Editing an antibody Fv against a Thalassovita DUF6455 protein

The target is a DUF6455 domain-containing protein from Thalassovita.

Target sequence: MKPLGETKRHYWLAQKMAKATGADLVAAHEAGDLPQEEWAELVQNCRTCDWTEGCDRWLKEHPEAETVPETCANCGRLTELQAEASEGMQG

Starting Fv, numbered sequentially along each chain: VH: EVTLKESGPALVKPTQTLTLTCTFSGFSLTTEDIGVGWIRQPPGKALEWLANIYSDDLKLYNPSLKNRLTISKDTSKNQVVLTMTNMDPVDTATYYCARFAKLAFDVWGQGTMVTVSS VL: DIQMTQSPSSLSASVGDRVTITCLASEDIIFLLAWYQQKPGKAPKLLIYAADDLESGVPSRFSGSGSGTDYTLTISSLQPEDFATYYCQQHYLTSVTFGGGTKVEIK

Here is the predicted structure of the unmutated complex.
Amino acid sequence: MKPLGETKRHYWLAQKMAKATGADLVAAHEAGDLPQEEWAELVQNCRTCDWTEGCDRWLKEHPEAETVPETCANCGRLTELQAEASEGMQG
Amino acid sequence: EVTLKESGPALVKPTQTLTLTCTFSGFSLTTEDIGVGWIRQPPGKALEWLANIYSDDLKLYNPSLKNRLTISKDTSKNQVVLTMTNMDPVDTATYYCARFAKLAFDVWGQGTMVTVSS
Amino acid sequence: DIQMTQSPSSLSASVGDRVTITCLASEDIIFLLAWYQQKPGKAPKLLIYAADDLESGVPSRFSGSGSGTDYTLTISSLQPEDFATYYCQQHYLTSVTFGGGTKVEIK
């Protein structure tokens, strides 16, 4: 069993991945589309991720990206949130 | 050494707008995952969070006060400014600014007492 | 919105006693909890972050524990300088919430 990653590190990695790929977590939460339980799951998924150092590097190389990388433990949910954000006023 | 200092009026009349400035040194709001927040404490009462601003300009507000609060930063001056509208005597409190790092307020200013009375 | 229930609101203990203070969150806060000490007339001081990480310079008699919704601050052997009010604080995506505080009085 691998040790869990630090919560504070993965809190920010999840936020940065969402920002880079156009998922607006705060807006989603305010609209009721991302309840606290799901936010907690995103952070916990990231803490178990095998790709943490890759995630760090990817984020430095991609301040904005059209797609969530498949190597991200949160790829599925972030892609859904990305799609929801693009259906709003901004696209 | 990291320090923060609050400045602003000690006395405000009801309905006026309070503007508080946090001037800090020993760190910059250009560093990732760093923020500055404002917390108040009425005399003899618990701490109440007001707002945070982060290096990436994300802003979070206490939902019960959101319509009254505005937070902004000037990174070139190492300052964060909080504006709170429509002050009332119940807003009398000590106001603190603090650095938000490690998902906690790790360094606090000394606080500034703001009294709201006619 | 996440509610934080801190208990007890006050307690009295003797020097050398083991003291525990609890914070109960209304939802899972995934270890994103901090503990602060505040002495009269002073700003709060960070003791513990991320539920169980001791801030630099804080005595080892302070420790944090917990998971999910239930978190505890423990003072293993209360000292005279530990007379203070203690606050928990959580941070999640959209807000920060402090507990109501626990006043620790030395007998």

All structures and outcomes here are a structural model's predictions, plausible but never checked by experiment.

The first step combines VH D56K with VL I30L, Y92D and L93F. In the starting Fv, VH D56 forms a salt bridge with target K19. VL I30 rests on target A40, V43 and Q44, VL Y92 on target H29 and Q36, and VL L93 on target L25 and W39. By the model, the variant is about as likely to bind, so the start remains the parent sequence, on which the next edits are made.

VL F93 adds target V26, H29 and L34 to its contacts, and VL L30 trades target Q44 for T7 and Y11. However, VL D92 only grazes target Q36, VH K56 has no stable partner, and VH E32 and D33 let go of target K16, with VH E32 moving to target K19. The gains and losses may cancel.

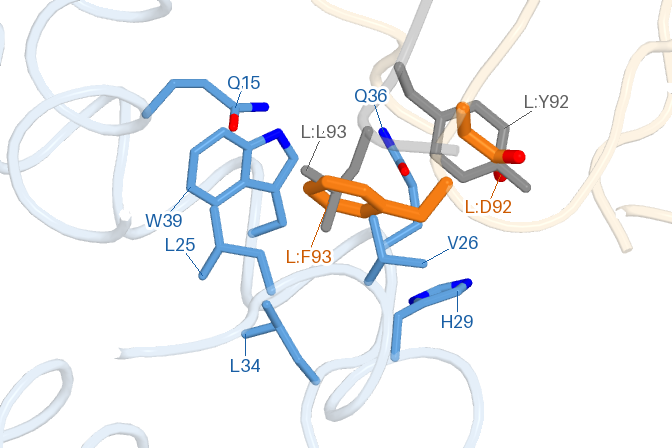
VL L93F and Y92D, with old side chains in gray, new ones in orange, and target residues including L25, H29, Q36 and W39 in blue. Here and below, any dashes link polar atoms that lie close in one sampled model; a bond that most other predictions lack is treated as absent in the text.

Step two pairs VH K102Y with VL D28T. The lysine lies against target K8, and the aspartate has a backbone hydrogen bond with target Q36. The model finds this pair less likely to bind. It cannot place the variant reliably, so there are no contacts to show which edit does the harm.

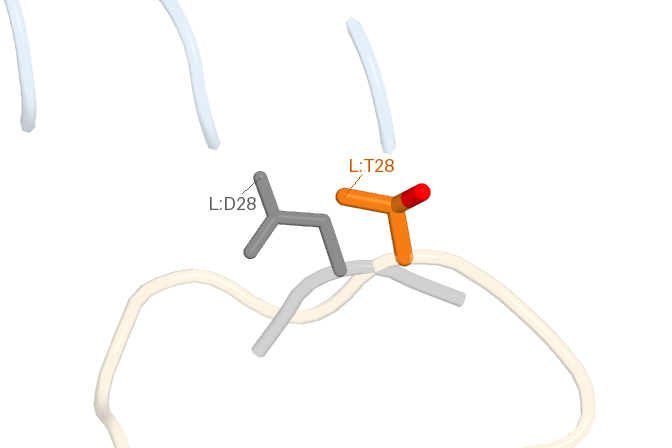
VL D28T, with no target residue near enough to be drawn.

Step three makes VH L103G and VL L93R. The VH leucine touches target K8, Y11 and W12, while the VL leucine touches target L25 and W39. Predicted binding becomes far less likely, and no dependable pose emerges. Glycine removes a side chain from an aromatic surface, and arginine brings charge to a hydrophobic patch, so either could be costly.

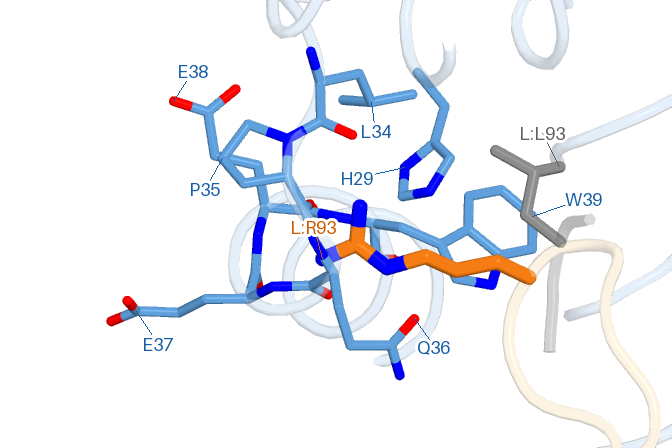
VL L93R, with the variant laid onto the earlier design's pose near target H29, L34, Q36 and W39.

Step four tries VL E27L with VL Y92D. Both old residues contact target Q36, and the tyrosine also meets target H29. This variant is more likely to bind, by the model, and becomes the parent sequence. VL L27 stays against target Q36, while VL D92 gains a backbone hydrogen bond with target Y11. That bond may help, as may removing a negative charge near target E37, but the two edits cannot be separated here.

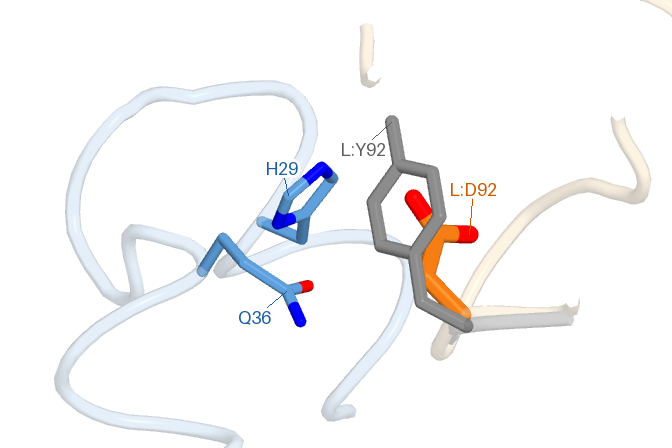
VL Y92D beside target H29 and Q36.

In step five, VH T30S changes a residue with no lasting target contact, and VL D92T changes the one bonded to target Y11. The modelled chance of binding hardly moves, and neither edit is kept. VL T92 preserves the bond and also leans on target Q36. A bond made through the backbone plausibly tolerates either small polar side chain.

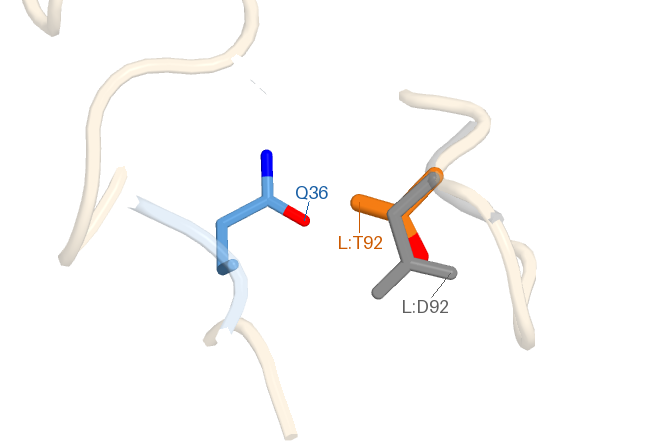
VL D92T beside target Q36.

Step six brings VH Y54H and VL L93S. The tyrosine sits against target W12, and the leucine, in this parent sequence, against target L25, H29 and W39. The model rates the result less likely to bind and leaves its placement uncertain. Serine is probably too small and polar to cover the leucine's patch, though the histidine may contribute.

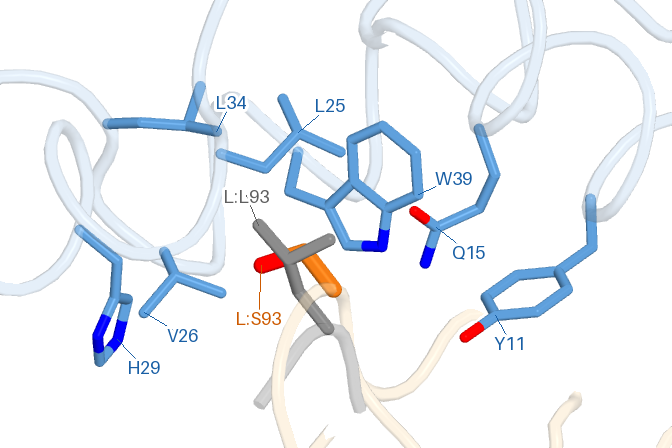
VL L93S among target residues including L25, H29 and W39.

Step seven combines VH D33N and VH L103V. The aspartate touches target W12 and forms a salt bridge with target K16, while the leucine touches target K8, Y11 and W12. Binding is predicted to be about as likely as before, so the parent sequence stands. VH N33 swaps the bridge for a hydrogen bond, VH V103 keeps the leucine's partners, and VH F100 now reaches target W12. A smaller hydrophobic side chain seems adequate at VH 103.

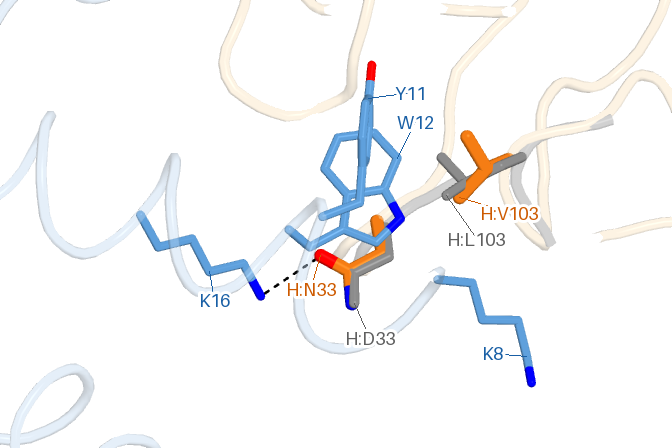
VH L103V and D33N with target K8, Y11, W12 and K16.

Step eight makes VH Y54V and K102E together with VL I29H and L93T. The old VH residues touch target W12 and K8, respectively. VL I29 brushes target Q36, and VL L93 covers target L25, H29 and W39. By the model, this combination is less likely to bind.

VH V54 still meets target W12, VH E102 forms a salt bridge with target K8, and VL H29 reaches target E37. VL T93 touches target Q36 and W39 and has a backbone hydrogen bond with target Y11, but leaves target L25 and H29. The Fv also shifts, separating VH D56 from target K19 and VL L27 and D28 from target Q36. These losses may outweigh the new contacts.

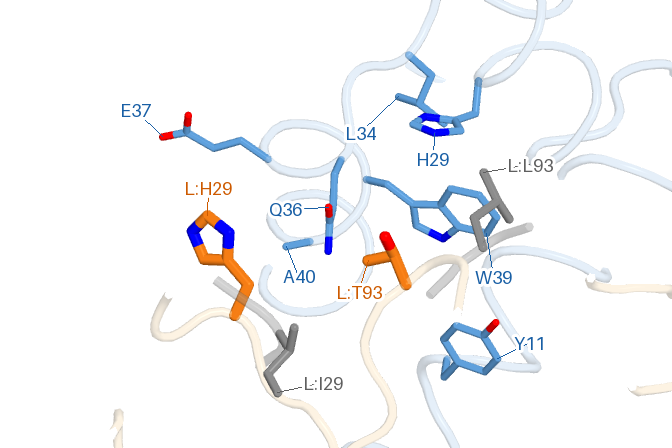
VL L93T and I29H near target Y11, Q36, E37 and W39.

Step nine takes VH D33N alone, again replacing the aspartate that contacts target W12 and K16. The model sees essentially no change in the likelihood of binding, and the edit is set aside. Asparagine stays on target W12 and hydrogen-bonds to target K16, which VH E32 now also presses against. The charge at VH 33 appears dispensable.

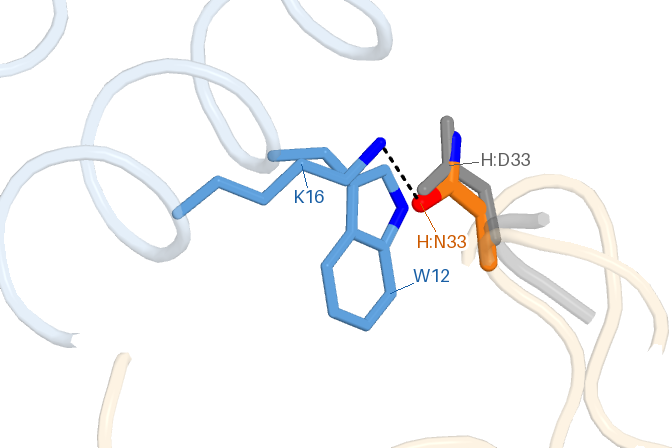
VH D33N with target W12 and K16.

Step ten joins VH L103S to VL L27H, D92K and L93M. VH L103 contacts target K8, Y11 and W12, while the VL residues contact, in order, target Q36, target Y11, and the patch of target L25, H29 and W39. The variant comes out far less likely to bind in the model, with no trustworthy pose. As in step three, stripping hydrophobic bulk from VH 103 is a plausible cause, but any of the edits could share the blame.

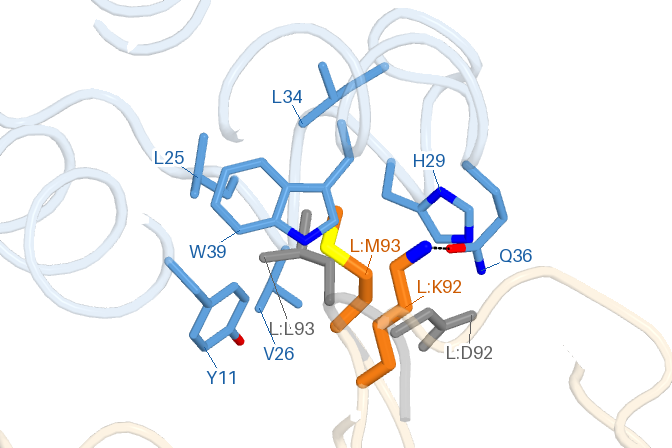
VL L93M and D92K near target Y11, L25, H29, Q36 and W39.

Step eleven makes VL D28G, at the backbone hydrogen bond with target Q36, and VL L93D, on target L25, H29 and W39. The model judges binding far less likely and cannot settle on an arrangement. Burying a carboxylate against hydrophobic residues is probably expensive, and glycine may also loosen its loop.

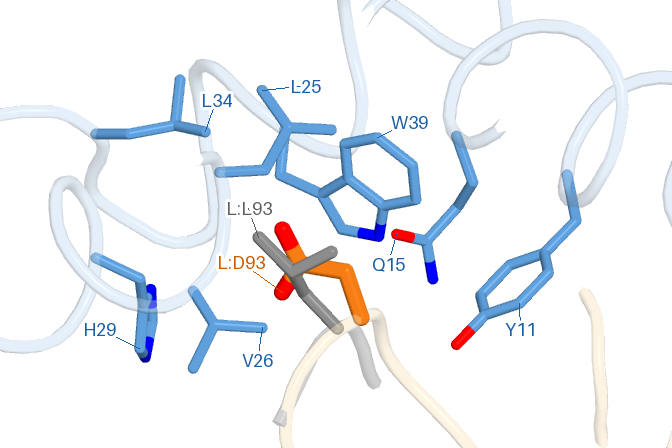
VL L93D, with the variant laid onto the earlier design's pose near target L25, H29 and W39.

Step twelve pairs VH Y54F with VL I30P. The tyrosine lies on target W12, and the isoleucine spans target A40, V43 and Q44. This pair is predicted to be less likely to bind. VH F54 keeps its contact, but VL P30 reaches only target A40, and VL D92 loses its bond with target Y11. Proline's short reach and constrained backbone make it the likelier cause, though it is not tested alone.

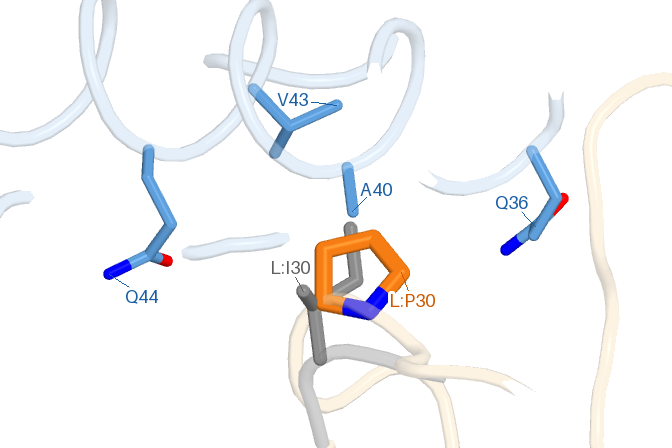
VL I30P with target Q36, A40, V43 and Q44.

Step thirteen introduces VH D33F and VH K102W, replacing the aspartate on target W12 and K16 and the lysine on target K8. The model finds the variant about as likely to bind, and the parent sequence is retained. VH F33 lies against the same partners without a salt bridge, and VH W102 adds target K2 and L4. Lost contacts may offset this, since VL I30 leaves target Q44 and VL H91 and D92 loosen their hold on target Y11.

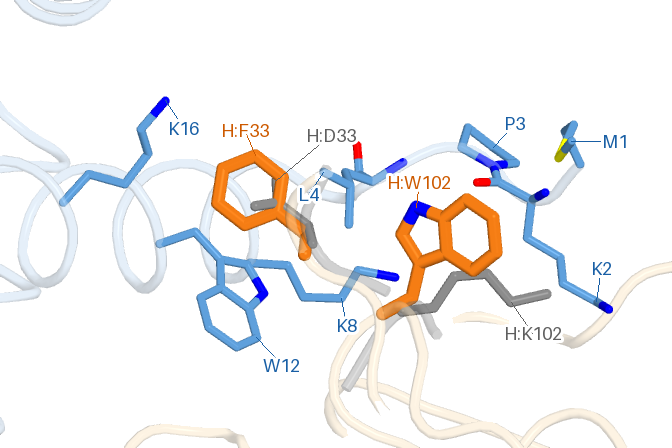
VH D33F and K102W near target K2, L4, K8, W12 and K16.

Step fourteen, VH D33E, lengthens the acidic side chain that meets target W12 and K16. Predicted binding is neither clearly more nor less likely, so the edit is not adopted. Glutamate reproduces both the packing and the salt bridge, suggesting that exact length matters little here.

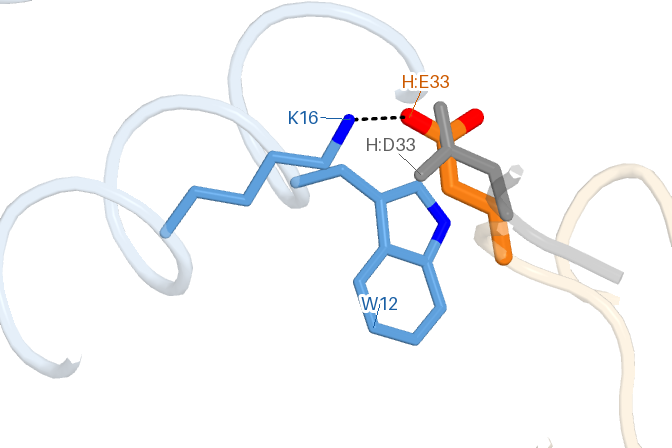
VH D33E with target W12 and K16.

Step fifteen makes VH K102D and VL Y49Q. The lysine rests against target K8, which the framework tyrosine only skims. By the model, the odds of binding stay about level, and the parent sequence is unchanged. VH D102 touches target K8 without forming a salt bridge, and VL Q49 hydrogen-bonds to it. Such a bond may do little more than replace one with water.

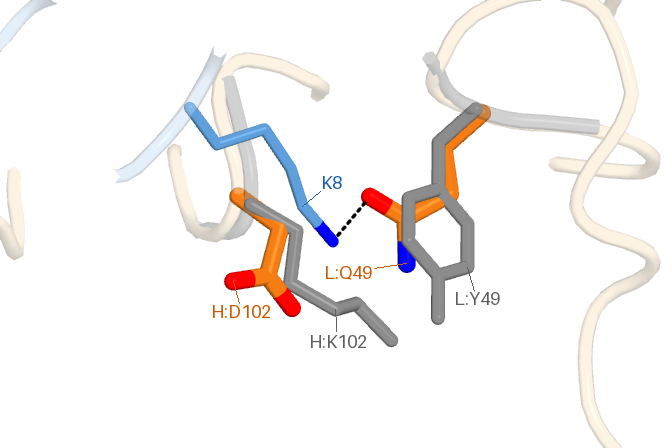
VH K102D and VL Y49Q around target K8.

Step sixteen is VH L103Y alone, at the leucine touching target K8, Y11 and W12. The model finds it more likely to bind, and it becomes the parent sequence. VH Y103 lies against target Y11 and W12, and the pose shifts. VH E32 moves from target K16 to K19, VH D33 leaves target W12 and K16, VH L58 reaches target V26, and VL L27 reaches target E37. An aromatic ring probably suits these aromatic neighbors, though the benefit may also come through the repositioning.

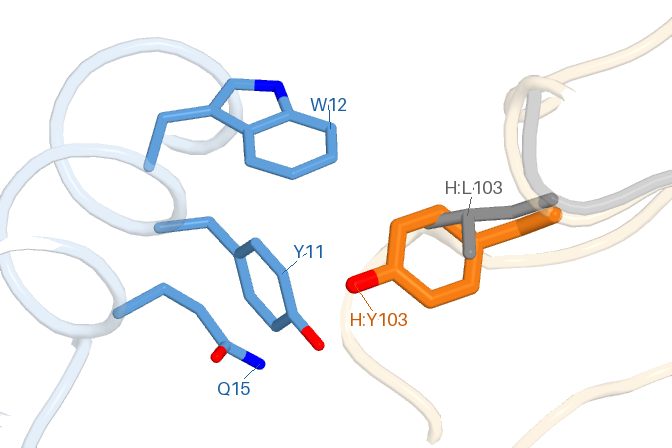
VH L103Y with target Y11, W12 and Q15, with the old binder laid onto the new pose.

Step seventeen, VL T94G, removes a side chain that touches target V26, H29 and E30 and hydrogen-bonds to that histidine. The variant is about equally likely to bind in the model, and threonine stays. Glycine keeps only a faint contact with target H29, and VL I2 leaves target Q36. New contacts may compensate: VL D92 meets target Q36, while VL L93 adds target L34 and a backbone hydrogen bond with target Q36.

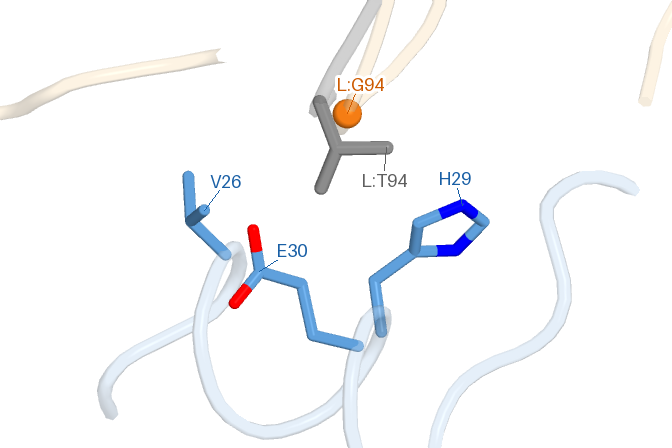
VL T94G with target V26, H29 and E30.

Step eighteen combines VH L58K and L60I with VL L33M and S95R. VH L58 rests on target V26, VH L60 just grazes it, and neither VL residue has a consistent target contact. Binding becomes more likely, by the model, and all four edits enter the parent sequence. VH K58 keeps target V26 and forms a salt bridge with target D24. VL R95 bridges to target E30, which VH I60 also touches, while VL M33 still has no steady partner. Matching these target acids with positive charges is a likely explanation, though no edit is isolated.

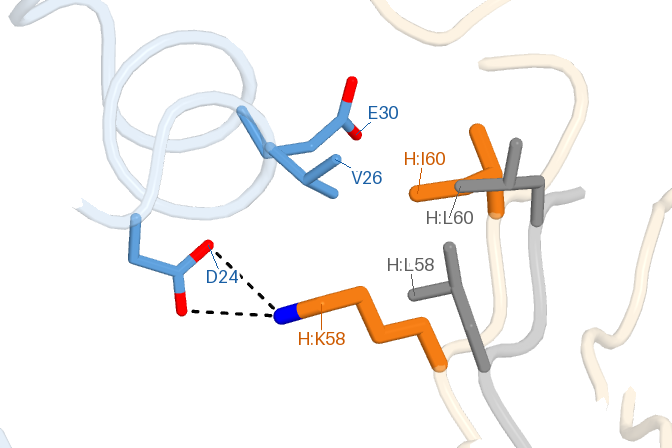
VH L58K and L60I with target D24, V26 and E30.

This variant is the best overall, and the model finds it far more likely to bind than the start. It carries VH L58K, L60I and L103Y with VL E27L, L33M, Y92D and S95R, and its interface is predicted with confidence.

Final Fv: VH: EVTLKESGPALVKPTQTLTLTCTFSGFSLTTEDIGVGWIRQPPGKALEWLANIYSDDKKIYNPSLKNRLTISKDTSKNQVVLTMTNMDPVDTATYYCARFAKYAFDVWGQGTMVTVSS VL: DIQMTQSPSSLSASVGDRVTITCLASLDIIFLMAWYQQKPGKAPKLLIYAADDLESGVPSRFSGSGSGTDYTLTISSLQPEDFATYYCQQHDLTRVTFGGGTKVEIK

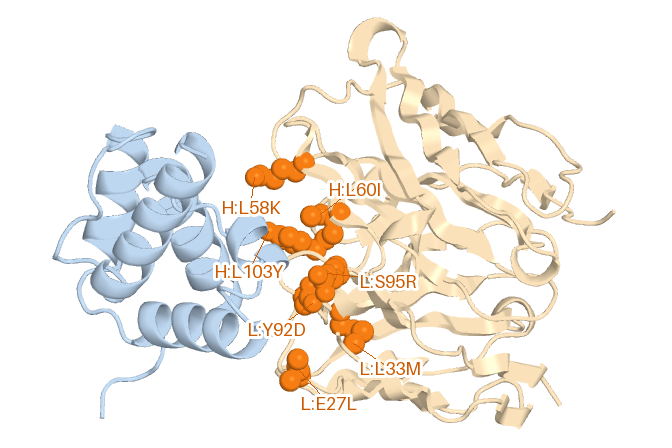
The whole final complex, with the target in pale blue, the binder in pale orange, and side chains that differ from the start as orange spheres.

Against this target, the predictions favor hydrophobic anchors with complementary charges around them. VH 103 does best as a tyrosine against target Y11 and W12, the only gain traced to a single edit. VL 93 suits leucine, or perhaps phenylalanine, against target L25, H29, L34 and W39. VL 30 suits a branched hydrophobic side chain on target A40 and V43. Near target Q36, the favored set is leucine at VL 27, aspartate at VL 28 and a small polar residue at VL 92.

Around these anchors, the model favors basic residues at VH 58 and VL 95 facing target D24 and E30. The final pose also pairs VH E32 with target K19 and VL D52 and D53 with target K8, although no edit tests those acids. VH 33 and VL 94 appear tolerant, and extra contacts from VH 102 bring no evident gain.

The predictions argue against charged or small polar residues at VL 93, glycine or serine at VH 103, and proline at VL 30. They also counsel care in replacing VH Y54 or VL D28. Each of these warnings is inferred from edits made in combination.